Redesigning a nanobody against an SRPBCC domain-containing protein

The target was an SRPBCC domain-containing protein from Dikarya.

Target sequence: MAPKIRSEIEISRPPAEVRSVFFDFSRYPEWHTGFNIAGHKGPETTKGDKLSVNAGGFKFSPTVLANSTEEFRWIGSIPYIFEGEHYFRFEESKQTPGGTTFINGEDFAGLLSFLYGPTWSSGKQTLNMFQAFNESLKKRVEGA

Starting nanobody, numbered sequentially along its chain: EVQLVESGGGLVQAGGSLRLSCVASGITLSDHLLAWYRQPPGNERDWVATIALDIKLYADSVKGRFTVSRDNAKNTLYLQMNSLEPEDTATYYCWDFDSFIWGQGTLVTVSS

All structures and binding outcomes described here were predicted by computation, and none was measured in an experiment.

Step 1 introduced T50S/F97Q into the starting nanobody, and computed binding went down sharply. Binder T50, in CDR2, had rested against target I81, while F97, in CDR3, had met target F58 and I78. The variant could not be placed reliably on the target. Both substitutions removed nonpolar surface from a hydrophobic patch, a plausible cause, although their effects could not be separated.

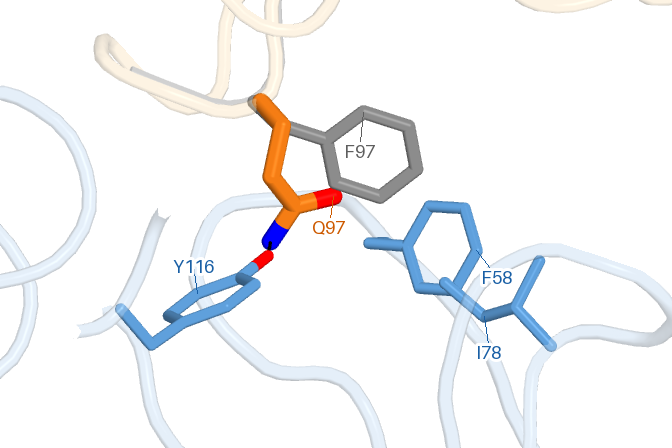
Binder substitution F97Q beside target F58, I78 and Y116, with the old side chain in gray, the new one in orange and the target residues in blue. Each close-up shows one of several predicted models, with close polar atoms joined by dashes; the text counts only contacts that most of the models share.

Step 2 tried L57V/F100R on the starting design and was predicted to be severely damaging. Binder L57 had contacted target Y80 and L111, and F100 had covered target A55, G56 and M129. No dependable model of the new complex emerged. Valine has less reach than leucine, and arginine may have brought a charge to a surface with little to compensate for it.

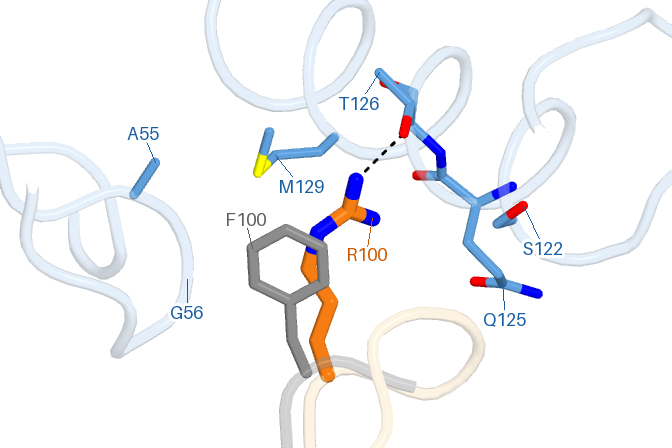
Binder substitution F100R near target A55, G56, Q125 and M129.

In step 3, L57V/D98Y was expected to reduce affinity relative to the start. Binder V57 only grazed target Y80, L111 and L112. Binder D98 had formed hydrogen bonds with target S121 and S122, including the backbone of S122, whereas Y98 lay against target S121 and Q125 without them. A new hydrogen bond from binder D31 to target S121 apparently did not make up for these losses.

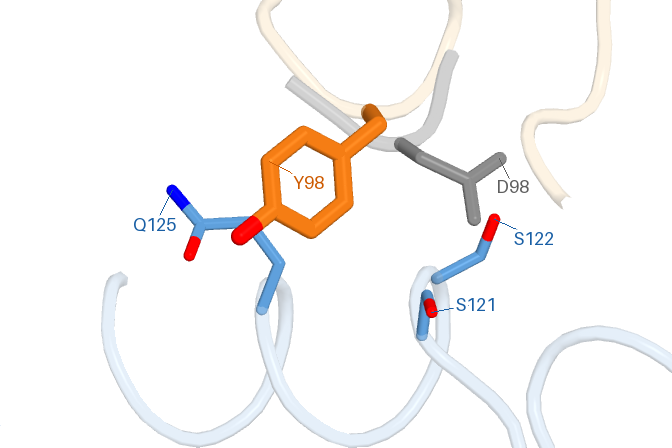
Binder substitution D98Y beside target S121, S122 and Q125.

Step 4 made L33I/L53G, giving what was expected to be a much weaker binder than the start. Binder L33, in CDR1, had touched target I81 and L115, and L53 had leaned on the rings of target F114 and W120. The new binding geometry was uncertain. Isoleucine preserves the size and hydrophobicity of leucine, but glycine removes the side chain and loosens the backbone, so L53G was the likelier cause on chemical grounds.

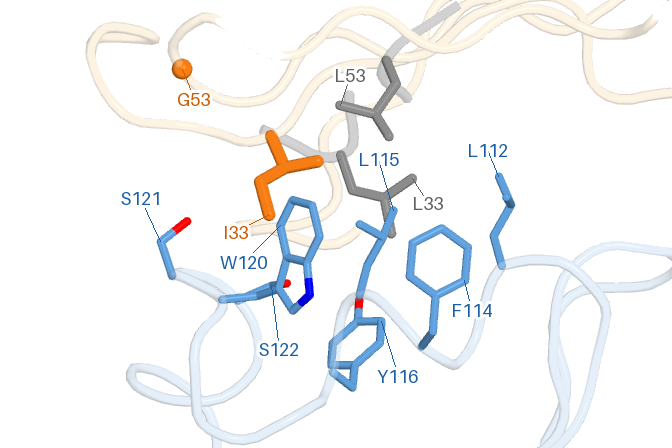
Binder substitutions L33I/L53G with target F114, L115, Y116 and W120.

With I55H/L57Y in step 5, computed binding fell far below that of the start. Binder I55 had sat against target L112 and F114, close to where L57 met target Y80 and L111. The replacements had no trustworthy modelled contacts. Exchanging two aliphatic side chains for more polar, rigid rings may have spoiled the fit of CDR2 to this hydrophobic surface.

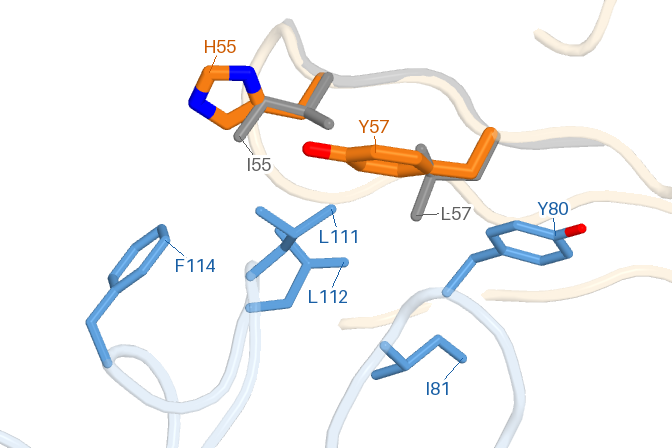
Binder substitutions I55H/L57Y near target Y80, L111, L112 and F114.

Step 6, D98N/F100L, was expected to reduce affinity greatly. Asparagine resembles aspartate in shape but turns a hydrogen bond acceptor into a donor, which may have disturbed the bonds to target S121 and S122. Leucine kept a hydrophobic side chain, though a smaller one, at the position facing target M129. Because the complex could not be modelled with confidence, neither substitution could be singled out.

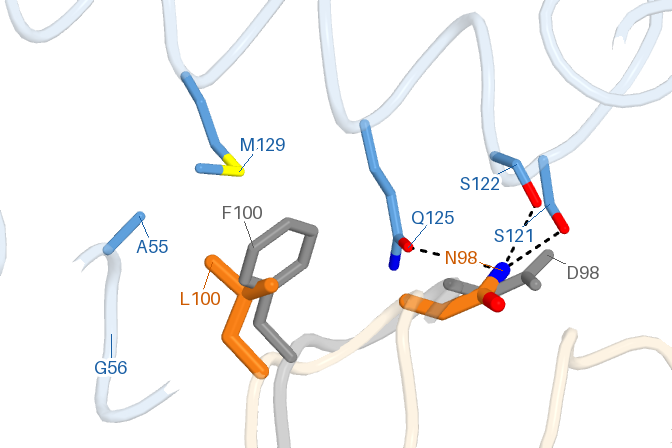
Binder substitutions D98N/F100L with target A55, G56, S121, S122 and M129.

Step 7 applied L53W/F100Y to the starting design, and computed binding dropped steeply. The variant had no well-defined placement, leaving only the old contacts as a guide. Tryptophan may have been too bulky where binder L53 had met target F114 and W120, and the tyrosine hydroxyl may have lacked a partner near target A55, G56 and M129.

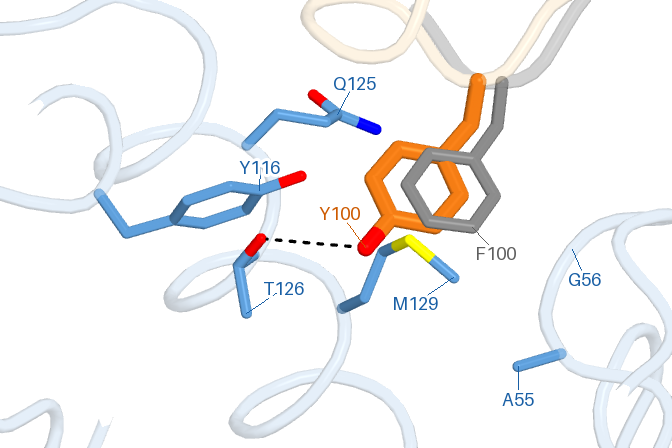
Binder substitution F100Y near target A55, G56, T126 and M129.

The pair in step 8, D98L/F100V, was predicted to be highly damaging, and the start remained the best design so far. The new contacts could not be established. However, a leucine side chain cannot form the hydrogen bonds that binder D98 had made with target S121 and S122, and valine may have been too short to reach target M129.

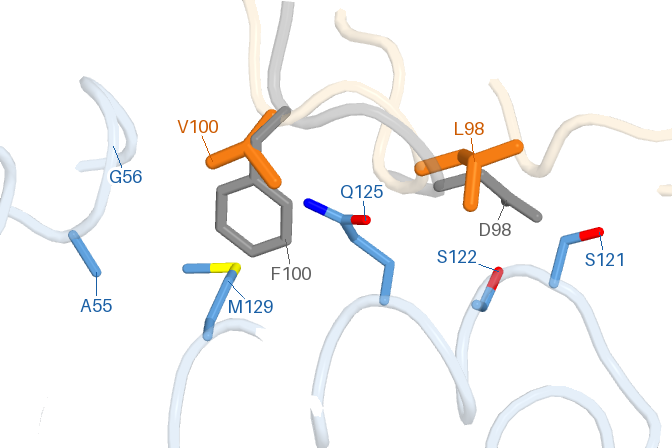
Binder substitutions D98L/F100V beside target G56, S121, S122 and M129.

Step 9 introduced L33F/A52L, and the result was expected to be a far weaker binder. Binder L33 had contacted target I81 and L115, and the methyl group of A52 had touched target L112. Both positions stayed hydrophobic but grew larger, so crowding was a reasonable inference, although there was no reliable structure in which to check it.

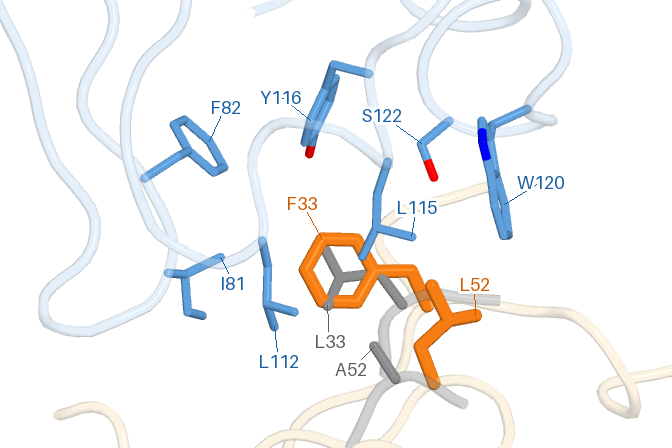
Binder substitutions L33F/A52L with target I81, F82, L112 and L115.

Step 10 introduced L57Q/D98S, which was expected to enhance affinity over the start. Binder Q57 gave up the contact with target L111 but stayed against target Y80 and formed a hydrogen bond to its backbone. Binder S98 still touched target S121 and S122 and kept a hydrogen bond to S122. Meanwhile, binder D31 came against target W120 and bonded to both the side chain and backbone of S121. The smaller serine may have let D31 engage, though either substitution could have supplied the gain. This variant became the best design so far.

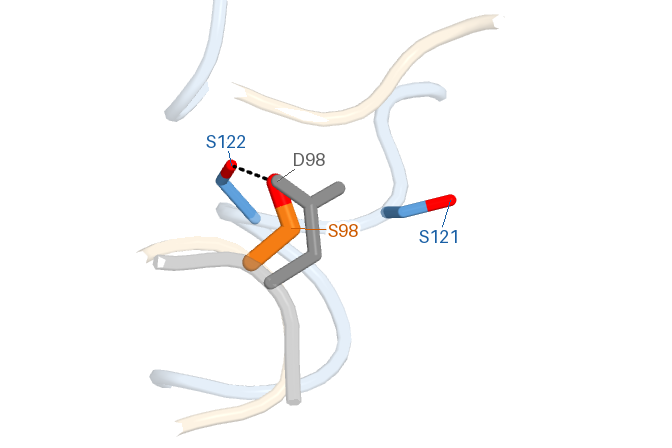
Binder substitution D98S beside target S121 and S122.

Step 11 added F97Y/F100Q to that design, and computed binding went down. Binder Y97 retained the contacts with target F58 and I78 and also touched I81. Binder Q100 still reached target M129 but no longer covered A55 and G56. A polar amide against methionine, or a hydroxyl among hydrophobic residues, may have cost more in lost hydration than it returned in contact.

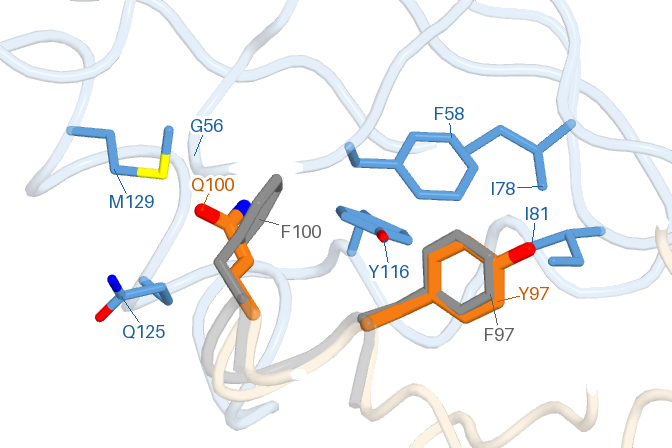
Binder substitutions F97Y/F100Q with target F58, I78, I81 and M129.

In step 12, I55L/S98K was predicted to be severely damaging relative to the step 10 design. No convincing bound arrangement was found. A long, charged lysine probably suited target S121 and S122 poorly in comparison with the compact binder S98, and the altered branching at binder position 55 could also have disturbed the fit against target L112 and F114.

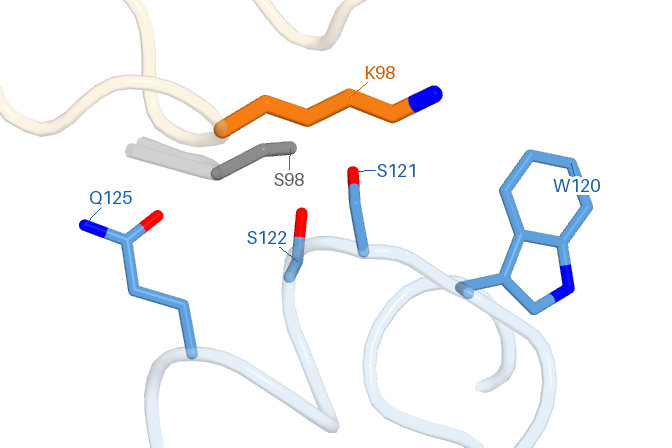
Binder substitution S98K near target W120, S121, S122 and Q125.

Step 13 made Q57M/S98L in the same parent and was expected to reduce affinity greatly. Binder Q57 had bonded to the backbone of target Y80, and S98 to target S122. Although the variant's contacts were uncertain, neither nonpolar replacement was suited to those hydrogen bonds. Leucine at position 98 had also featured in step 8, which suggested that it was a poor partner for the target serines.

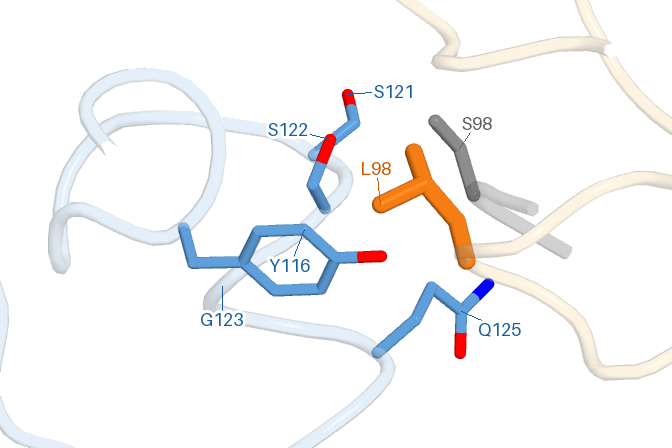
Binder substitution S98L beside target Y116, S121, S122 and Q125.

Step 14, T50I/S99H, gave what was expected to be a weaker binder than the best design so far. Binder I50 touched target I81 as threonine had, and H99, like the serine before it, only brushed target Q125. These local contacts did not explain the decline. Elsewhere, binder D31 lost its hydrogen bond to the backbone of target S121, possibly reflecting a small shift across the interface.

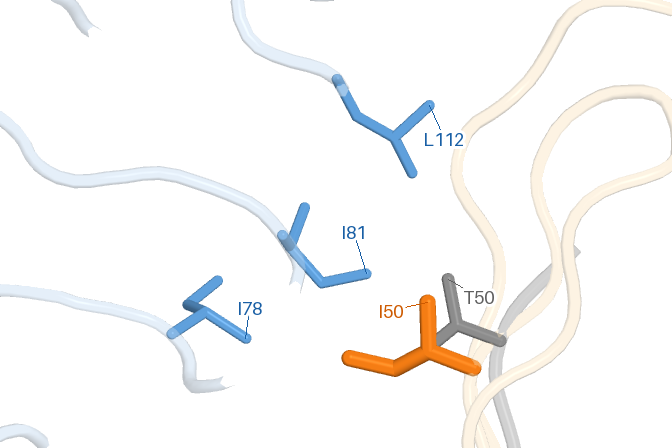
Binder substitution T50I with target I78, I81 and L112.

With D31G/F100E in step 15, computed binding went down a long way. The nanobody's position on the target became uncertain, and both substitutions offered plausible reasons. Glycine removed the binder side chain that had touched target W120 and bonded to S121, while glutamate put a negative charge where phenylalanine had covered the largely nonpolar target A55, G56 and M129.

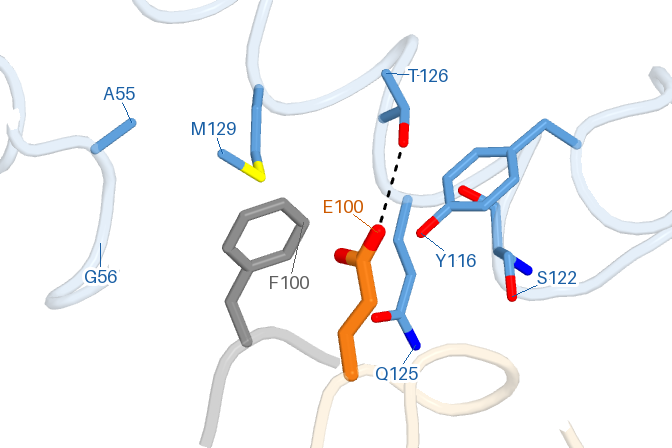
Binder substitution F100E near target A55, G56, Q125 and M129.

Step 16 tried H32Q/Q57V, which was predicted to be damaging, so the step 10 design was kept. Binder Q32 formed a hydrogen bond to target S121, which histidine had scarcely reached, and binder E44 gained a salt bridge with target K59. However, binder V57 lost the bond to the backbone of target Y80 and only skimmed Y80 and I81. The hydrogen bonds from binder D31 to target S121 and from binder S98 to target S122 also disappeared. The new polar contacts seemed to be worth less than those given up.

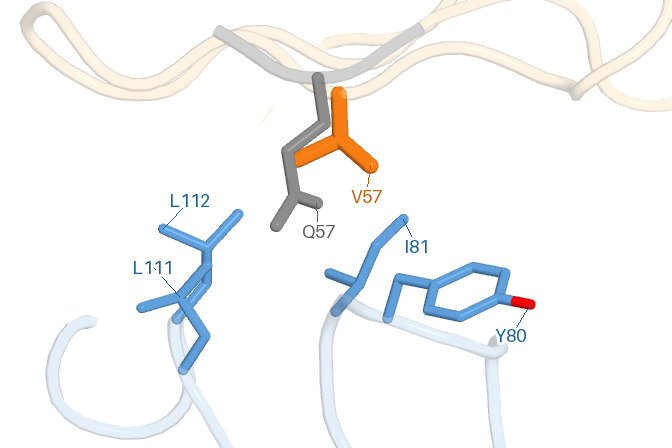
Binder substitution Q57V beside target Y80, I81, L111 and L112.

Step 17 tried L33I/S98T, which was predicted to be advantageous. In the parent, binder L33 had contacted target I81, F82 and L115; I33 exchanged F82 for Y116. Binder T98 preserved the contacts with target S121 and S122 and the hydrogen bond to S122. Binder D31 settled against target S121 and binder L53 against target L115, while binder I55 lost contact with target F114. The two conservative changes may have refined the fit while preserving its chemistry, and both were carried forward. The presence of I33 here also pointed toward L53G as the main problem in step 4.

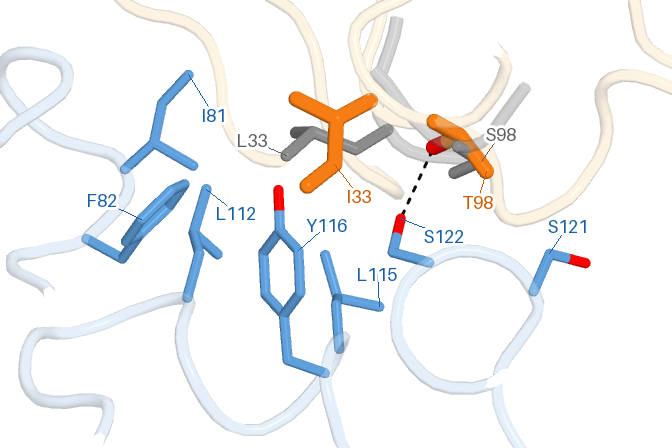
Binder substitutions L33I/S98T with target I81, L115, Y116, S121 and S122.

Step 18 added Q57L/F100L to the step 17 design, and computed binding went up. Binder Q57, which by then only rested against target Y80, reverted to leucine and contacted target L111 instead. Binder L100 kept target M129 while releasing A55 and G56, and binder I55 regained target F114. Better hydrophobic contact along CDR2 may have contributed, but the substitutions were not tested separately. An aromatic ring at position 100 was evidently dispensable here, suggesting that the loss in step 6 came from D98N or from the different surrounding sequence.

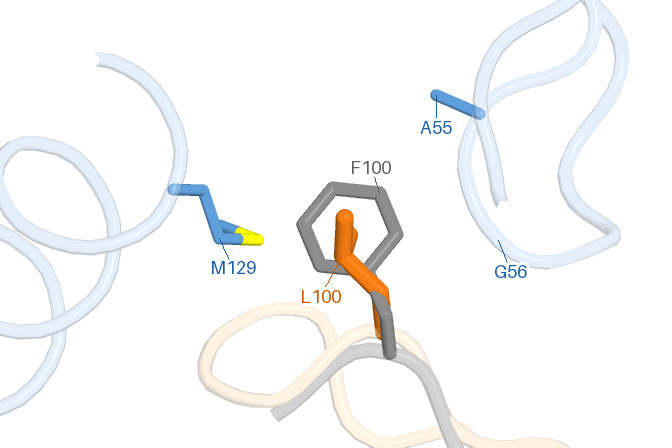
Binder substitution F100L near target A55, G56 and M129.

The step 18 design was the best overall. It differed from the start by L33I/D98T/F100L, had a confidently modelled interface and was expected to be a much stronger binder.

Final sequence: EVQLVESGGGLVQAGGSLRLSCVASGITLSDHILAWYRQPPGNERDWVATIALDIKLYADSVKGRFTVSRDNAKNTLYLQMNSLEPEDTATYYCWDFTSLIWGQGTLVTVSS

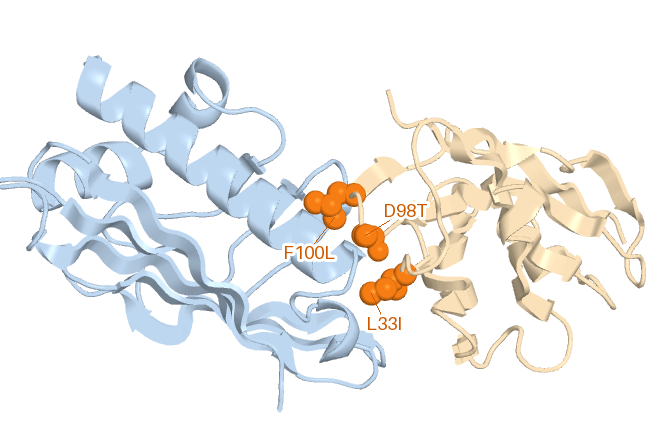
The whole final complex, with the target in pale blue, the binder in pale orange and the side chains that differ from the start as orange spheres.

Taken together, the predictions favored a broad hydrophobic surface with a small polar cluster. Binder Y37, W95, F97 and W102 gathered around target F58, while binder W47, T50 and F97 covered target Y80, I81 and I78. Binder I33, A52, L53, I55 and L57 met the target stretch from L111 to W120, where small or medium aliphatic side chains were favored. Position 57 also accepted glutamine, whereas every design with the shorter valine there fared worse. At position 100, the predictions favored leucine or phenylalanine against target M129.

The polar cluster centered on target S121 and S122. Here the predictions favored aspartate at binder position 31, bonding to S121, and a small hydroxyl side chain, serine or threonine, at position 98, bonding to S122. They argued against large or purely hydrophobic residues at 98, charged or polar residues at 100, and added rings or the loss of a side chain among the aliphatic contacts. Because every step changed two residues, these preferences remained inferences, best supported at the positions tried in several combinations.